# Designing a nanobody against a molybdopterin synthase sulfur carrier subunit

The target is the sulfur carrier subunit of molybdopterin synthase from Saccharibacter, a small protein involved in making the molybdenum cofactor.

Target sequence: MMRITLEYFAQLRDLAGCTREERDIDAISLGTLYEQVRRDYQFPLERDQLRVAVNDAFASWDEAPHEGDMVVFIPPVTGG

Starting nanobody: QVQLVESGGGLVQAGGSLRLSCAASGRTLLLYVVGWFRQAPGKEREFVAAIDWVWENTYYADSVKGRFTISRDNAKNTVYLQMNSLKPEDTAVYYCAAYRYDRPDSADPSNYDYWGQGTQVTVSS

Structure prediction before any mutation:
Amino acid sequence: MMRITLEYFAQLRDLAGCTREERDIDAISLGTLYEQVRRDYQFPLERDQLRVAVNDAFASWDEAPHEGDMVVFIPPVTGG
Amino acid sequence: QVQLVESGGGLVQAGGSLRLSCAASGRTLLLYVVGWFRQAPGKEREFVAAIDWVWENTYYADSVKGRFTISRDNAKNTVYLQMNSLKPEDTAVYYCAAYRYDRPDSADPSNYDYWGQGTQVTVSS
Repeated sequence: MMRITLEYFAQLRDLAGCTREERDIDAISLGTLYEQVRRDYQFPLERDQLRVAVNDAFASWDEAPHEGDMVVFIPPVTGG
Repeated sequence: QVQLVESGGGLVQAGGSLRLSCAASGRTLLLYVVGWFRQAPGKEREFVAAIDWVWENTYYADSVKGRFTISRDNAKNTVYLQMNSLKPEDTAVYYCAAYRYDRPDSADPSNYDYWGQGTQVTVSS
């Protein structure tokens, strides 16, 4: 088990009901992690509609996070 | 905590060009929207342009479309505003601002959490 922080933006924050949460997870990929949280909060976006970042750097869905990482799923959002 | 420092302002003749820079420190702008606003004496602060770092979408006020270009340099953690075909009505203090990528309206100054000190741009006729 490792403890990570998830940060949610835009529609994902609204659906999760929080900006940040901590989770204890097994050694899994970011893709598997996203599918778990997608189920938990019924997120409508698939991975190809998002970017993922770990500790302020873009990451691949095949990477696994580590103890203490900040993981962010980044939906498209902005308007002028 | 993000700190923003603008540079590149100055005095220029109408029709001329300036390039403003907004250098960020404290954190990378990766998860931020960065905007430029301007304020002339006696007027309200006005949206100029914005860029979201992640998706690279750009937005411009109608008054500057076709003349100003916003861009970013990841390696320097810096946003640029290239201002061409400058007019006397572009005279203002230009402010760089940023917020984390969590709100949809990049033209609304109330969404911006961090603000620079401003840089004066003066366009003479």

Residues are numbered sequentially along each chain, without an antibody numbering scheme. The target's site combines hydrophobic F9, F58, V72 and I74, charged E7, R13, R51 and D56, and a tail running from P75 to G80. All structures and binding outcomes here are computed, and none has been measured. Each round is built on, and compared with, the best design so far.

## Round 1: L31I, Y101F, D102E

Together, L31I, Y101F and D102E are predicted to be neutral, so the starting design is kept. In CDR1, I31 still touches target F9 and I74 but loses V72. In CDR3, F101 retains hydrophobic contact without tyrosine's hydrogen bonds to the backbone of target P75 and V77, while E102 preserves the salt bridge to target R13.

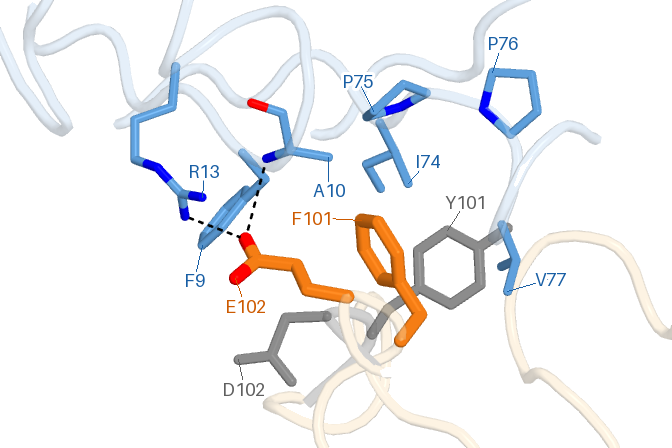
Y101F and D102E near target F9, R13 and V77, with the old binder overlaid on the new pose (old side chains gray, new orange, target blue). Only one of the repeated predictions is pictured each time, with dashes for its possible hydrogen bonds; the text counts only contacts that most of the models share.

## Round 2: N57L, R103Y, P104T

N57L, R103Y and P104T are predicted to improve binding and are carried forward. R103 had no stable contact, whereas Y103 lies against target A10 and Q11 and hydrogen-bonds to the Q11 backbone, a plausible source of the gain. L57 in CDR2 only grazes target V77, and T104 gives up proline's faint contact with target G79.

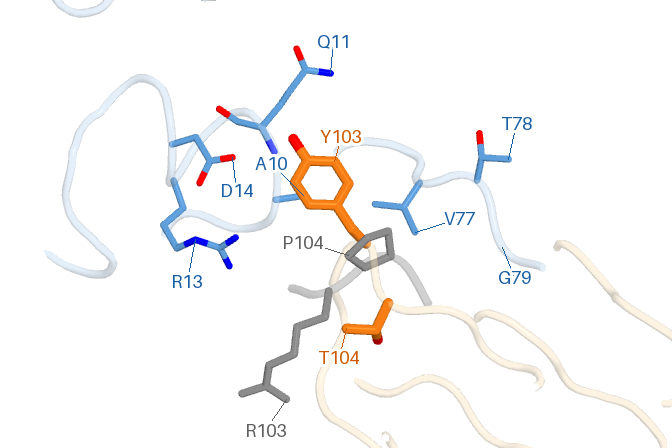
R103Y and P104T near target A10, Q11 and G79.

## Round 3: L57I, Y59D, D102P

With L57I, Y59D and D102P, predicted affinity decreases. I57 rests against target V77, but D59 loses tyrosine's packing and hydrogen bond at target G79, and uncharged P102 cannot pair with target R13. Neighboring Y101 and Y103 also lose contacts, suggesting that proline disturbs CDR3.

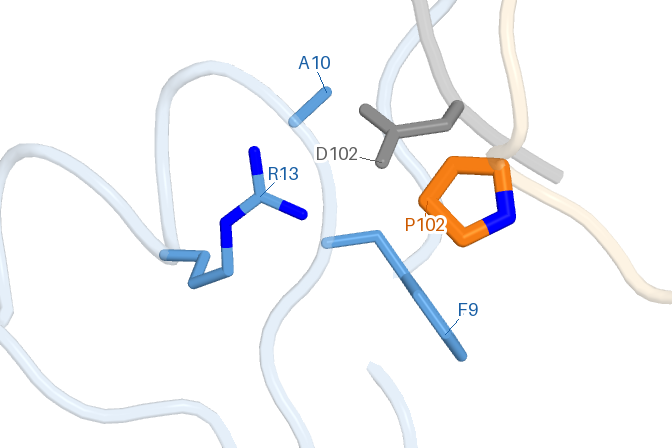
D102P near target F9, A10 and R13.

## Round 4: L30K, V54Y, R100H

L30K, V54Y and R100H are predicted to be strongly deleterious, and no reliable pose emerges. Previously, L30 touched target D56 and F58, V54 sat against target R51, F58 and I74, and R100 formed a salt bridge with target E7. Crowding at 54 or lost charge at 100 could contribute.

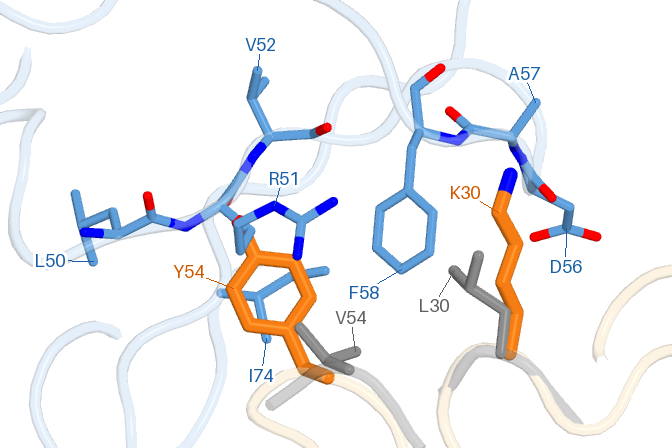
V54Y and L30K near target R51, D56 and F58, with the variant placed on the earlier pose.

## Round 5: R100Q, D102N

The design with R100Q and D102N ranks worse. Q100 loses arginine's contacts with target E7 and F9. N102 touches target F9 and hydrogen-bonds to R13 through backbone, but no longer forms a salt bridge. Neutral amides appear to be poor substitutes for this pair of charges.

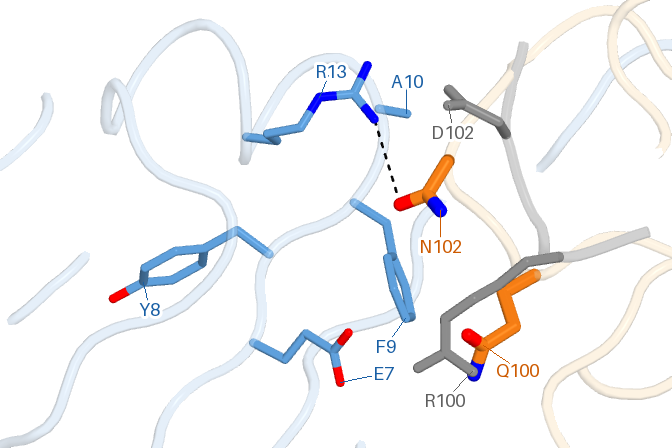
D102N and R100Q near target E7, F9 and R13.

## Round 6: R100H, D102I

R100H with D102I is predicted to impair binding severely. The complex cannot be modeled with confidence, but neither mostly uncharged histidine nor nonpolar isoleucine is suited to maintaining the salt bridges to target E7 and R13.

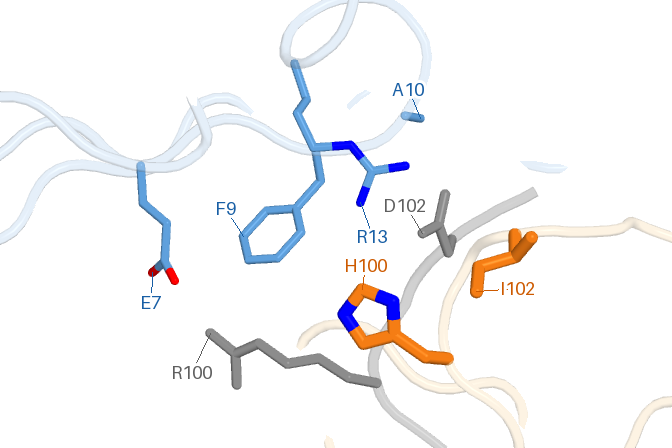
R100H and D102I near target E7 and R13.

## Round 7: L57M, Y103W, D105N

L57M, Y103W and D105N are predicted to destabilize the complex. W103 keeps contact with target A10 but loses the hydrogen bond to Q11, perhaps because it lacks tyrosine's hydroxyl. M57 slips away from target V77, and closer contact between N105 and target G80 apparently does not compensate.

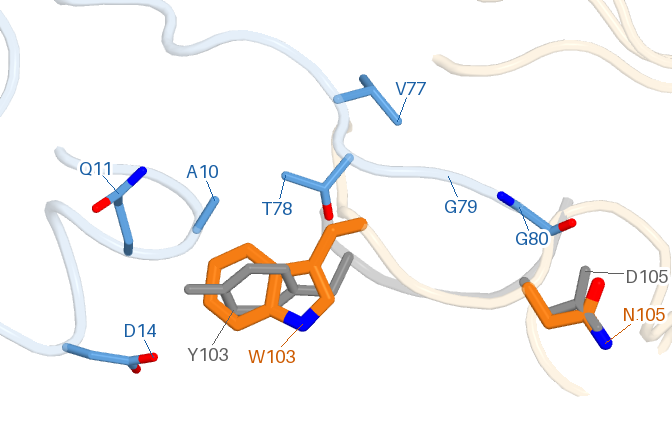
Y103W and D105N near target A10, Q11 and G80.

## Round 8: L30P, L57F, Y103S

Predicted affinity falls sharply with L30P, L57F and Y103S, leaving no dependable pose. Serine is probably too short to reach target A10 and Q11 as tyrosine did, and proline may distort CDR1 beside target D56 and F58. The separate effects remain unresolved.

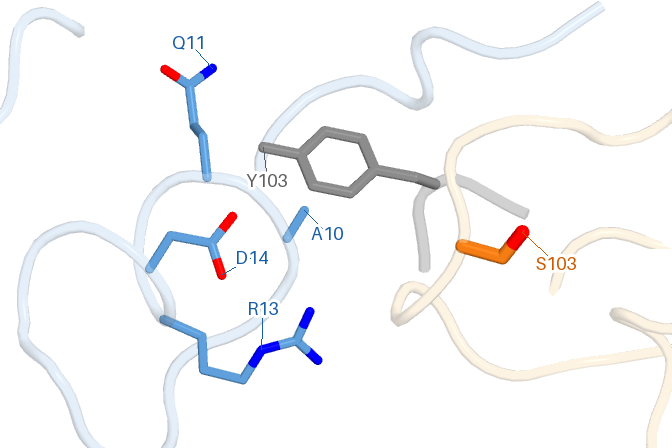
Y103S near target A10 and Q11.

## Round 9: L30N, W53L, W55Y

L30N, W53L and W55Y are predicted to be beneficial, giving a new best design so far. N30 keeps leucine's contact with target F58 and adds a hydrogen bond to the D56 backbone. In CDR2, Y55 hydrogen-bonds to the backbone of target R51 and I74, where tryptophan bonded to I74 and P75, and still lies against P75 and P76. L53 brushes target F58, and binder L31 gains target A53 and D56. The smaller side chains may allow a closer fit.

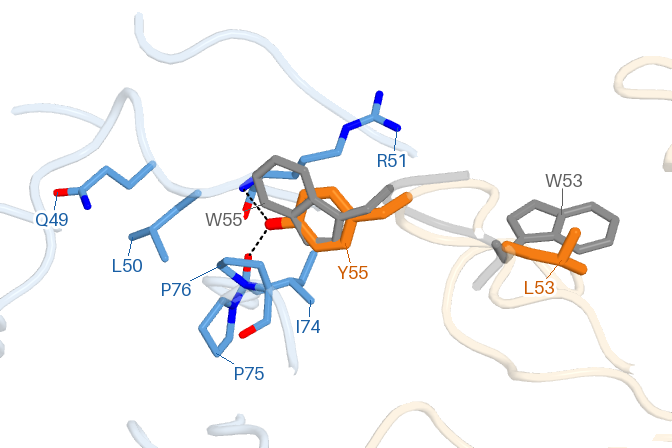
W55Y and W53L near target R51, I74, P75 and P76.

## Round 10: T28K, Y59F, R100H

The variant with T28K, Y59F and R100H ranks far worse. H100 still touches target F9 but loses arginine's salt bridges, which in the best design so far reach both target E7 and D56. This again suggests a need for positive charge, although K28 also loses target D56 and F59 loses a marginal contact with target G79.

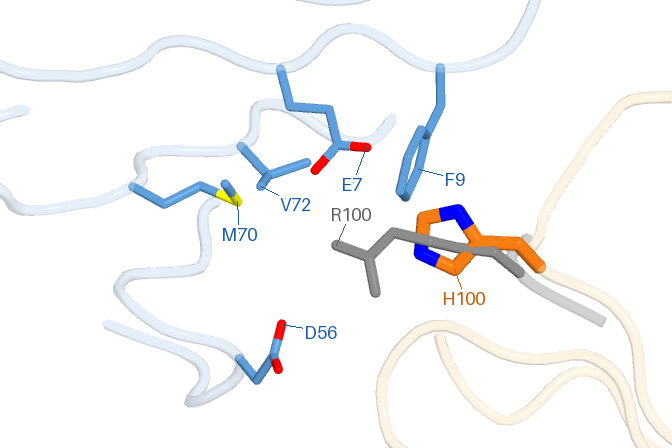
R100H near target E7, F9 and D56.

## Round 11: T28R, L31M, R100Y

T28R, L31M and R100Y are predicted to destabilize the complex greatly, and its pose becomes uncertain. Tyrosine cannot reproduce the salt bridges of R100. Flexible methionine may also fit less well than L31 did among target F9, F58, V72 and I74.

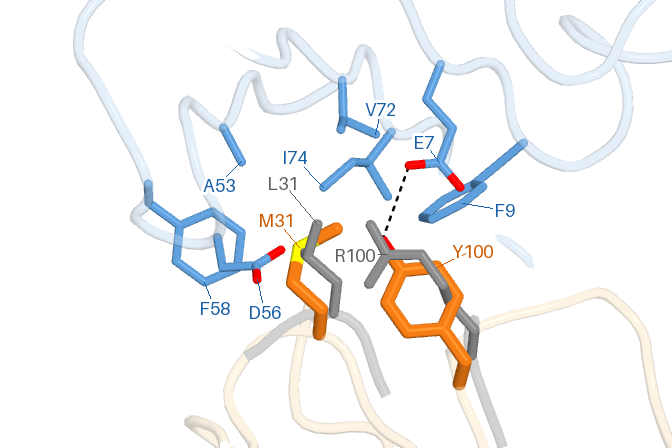
L31M and R100Y near target E7, F9, V72 and I74.

## Round 12: L53G, Y101L

L53G and Y101L produce a large decrease in predicted affinity. Position 53 remains marginal to the interface. L101 keeps only target V77, losing the ring's packing on F9 and I74 and the hydrogen bonds to the tail. Because F101 was tolerated in round 1, the missing ring is a likely cause, though glycine could also loosen CDR2.

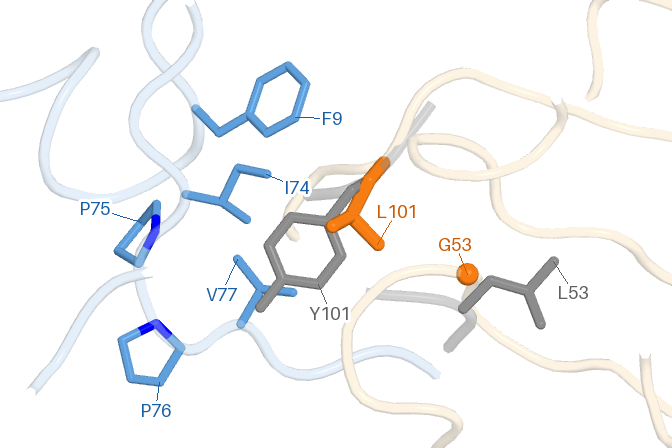
Y101L and L53G near target F9, I74 and V77.

## Round 13: L31I, Y103K

L31I with Y103K is predicted to be highly deleterious. I31 loses target A53 and V72. K103 only skims target V77, whereas tyrosine also touched A10 and hydrogen-bonded to D14. The salt bridge from binder D102 to target R13 disappears too. The earlier tolerance of L31I points toward lysine, but that was in a different background.

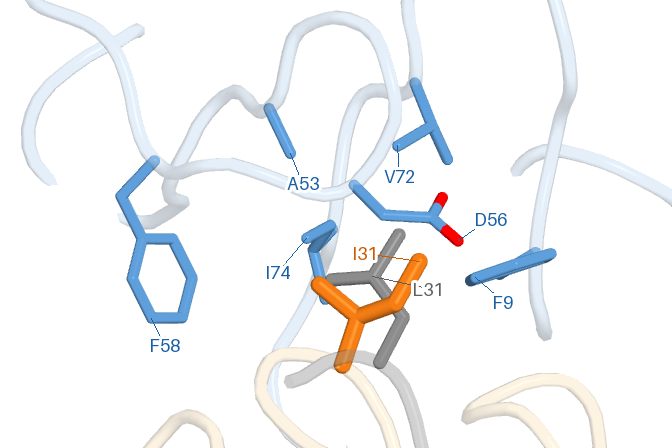
L31I near target F9, A53, V72 and I74.

## Round 14: Y55F, Y101F, D105Q

Y55F, Y101F and D105Q are predicted to impair binding markedly, even though Q105 contacts target G80 more closely. Both tyrosines lose their hydroxyls and their hydrogen bonds to target backbone, and F55 shifts from target R51 toward V77. Given round 1, the hydroxyl at 55 may matter more, or losing both may be too costly.

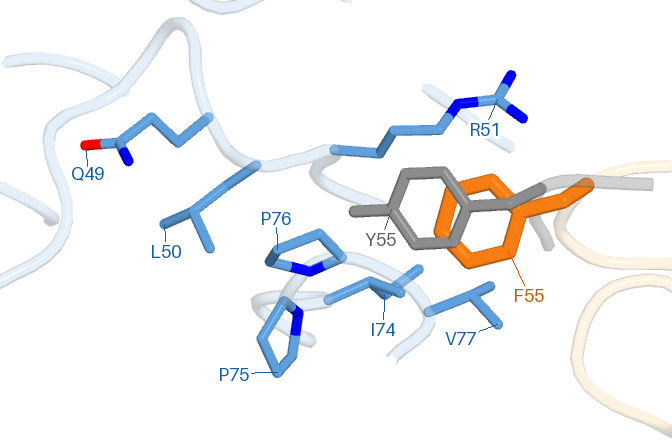
Y55F near target R51, I74 and V77.

## Round 15: L57N, T104P

L57N and T104P are predicted to stabilize the complex and are retained. N57 lightly touches target V77, while P104 packs against target V77 and G79, where threonine made no lasting contact. Proline may help hold CDR3 against the tail. Both changes restore starting residues, which suggests that R103Y drove the gain in round 2.

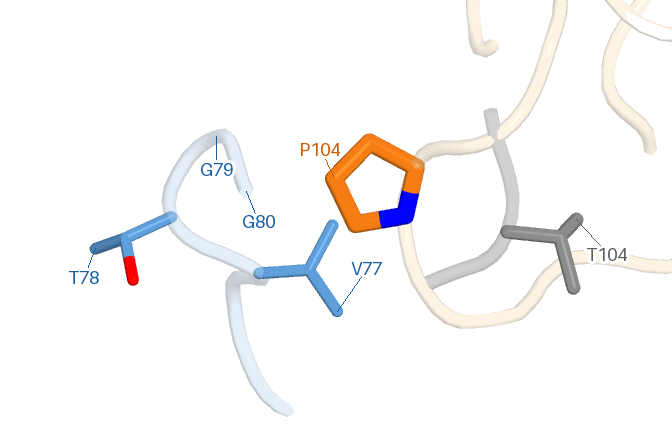
T104P near target V77 and G79.

## Round 16: L31Y, D102E, Y103F

With L31Y, D102E and Y103F, the design ranks much worse. Y31 hydrogen-bonds to target D56 but loses F58, and binder R100 loses its salt bridge to that same D56. E102 still pairs with target R13. F103 loses target A10 and the hydrogen bonds to Q11 and D14, consistent with a role for the tyrosine hydroxyl.

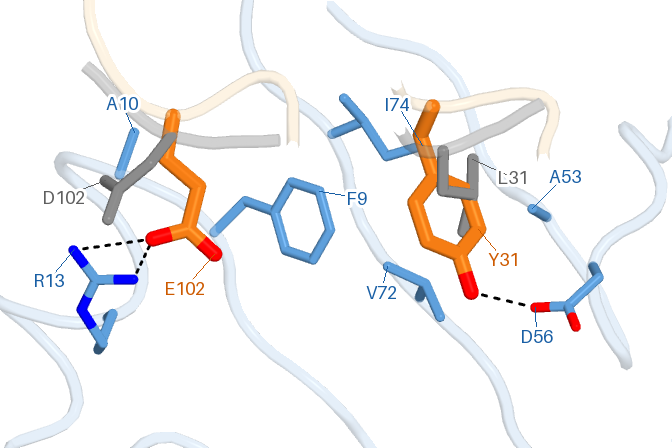
L31Y and D102E near target F9, R13 and D56.

## Round 17: V54F, N57L, Y101L

Predicted affinity drops steeply with V54F, N57L and Y101L. F54 keeps the backbone hydrogen bond to target R51 but loses F58. L57 gains packing on target V77, while L101 retains only target F9. As in round 12, leucine seems unable to span the surface that tyrosine covers.

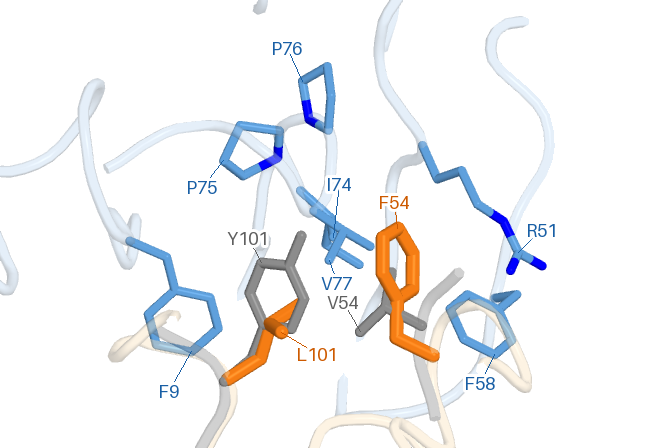
Y101L and V54F near target F9, F58, I74 and V77.

## Round 18: L31G, Y101T

L31G and Y101T are predicted to be severely deleterious, with no credible pose. Both original side chains lay against target F9 and I74, so shrinking them together probably leaves this hydrophobic patch uncovered.

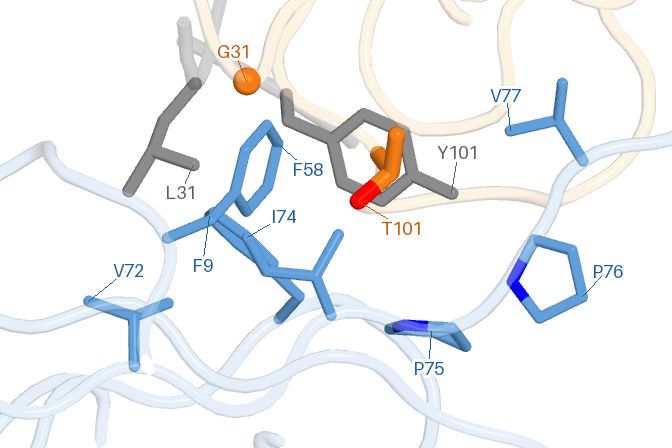
Y101T and L31G near target F9, V72 and I74.

## The final design and what the target wants

The best design overall comes from round 15. It carries L30N, W53L, W55Y and R103Y, ranks far better than the start, and has a confidently predicted interface.

Final sequence: QVQLVESGGGLVQAGGSLRLSCAASGRTLNLYVVGWFRQAPGKEREFVAAIDLVYENTYYADSVKGRFTISRDNAKNTVYLQMNSLKPEDTAVYYCAAYRYDYPDSADPSNYDYWGQGTQVTVSS

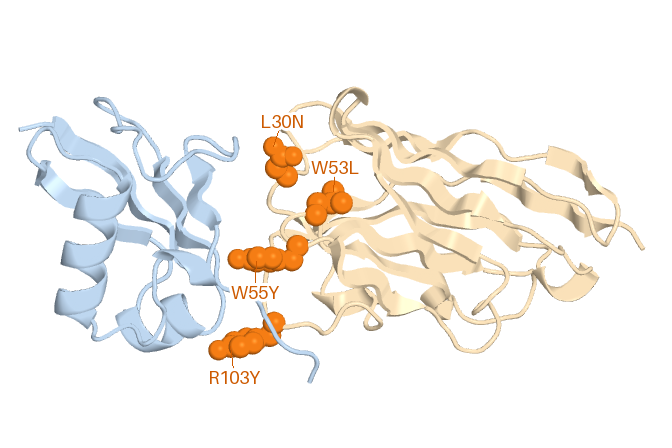
The final complex, with the target pale blue, the binder pale orange and side chains that differ from the start as orange spheres.

The predictions favor a hydrophobic center in which binder L31, compact V54 and an aromatic ring at 101 cover target F9, F58, V72 and I74. Around it, they favor arginine at 100 for target E7 and D56, and an acidic residue at 102 for target R13. Tyrosines at 55 and 103 combine packing with hydrogen bonds, the former to target R51 and I74 and the latter to target Q11 and D14. Binder R27, T28 and N30 gather around target D56, and P104 supports the tail.

The modeled outcomes argue against removing the charges at 100 and 102, putting a small or aliphatic residue at 101, enlarging 54, or giving up the hydroxyls at 55 and 103. Since every round combines changes, these preferences for individual positions remain inferences.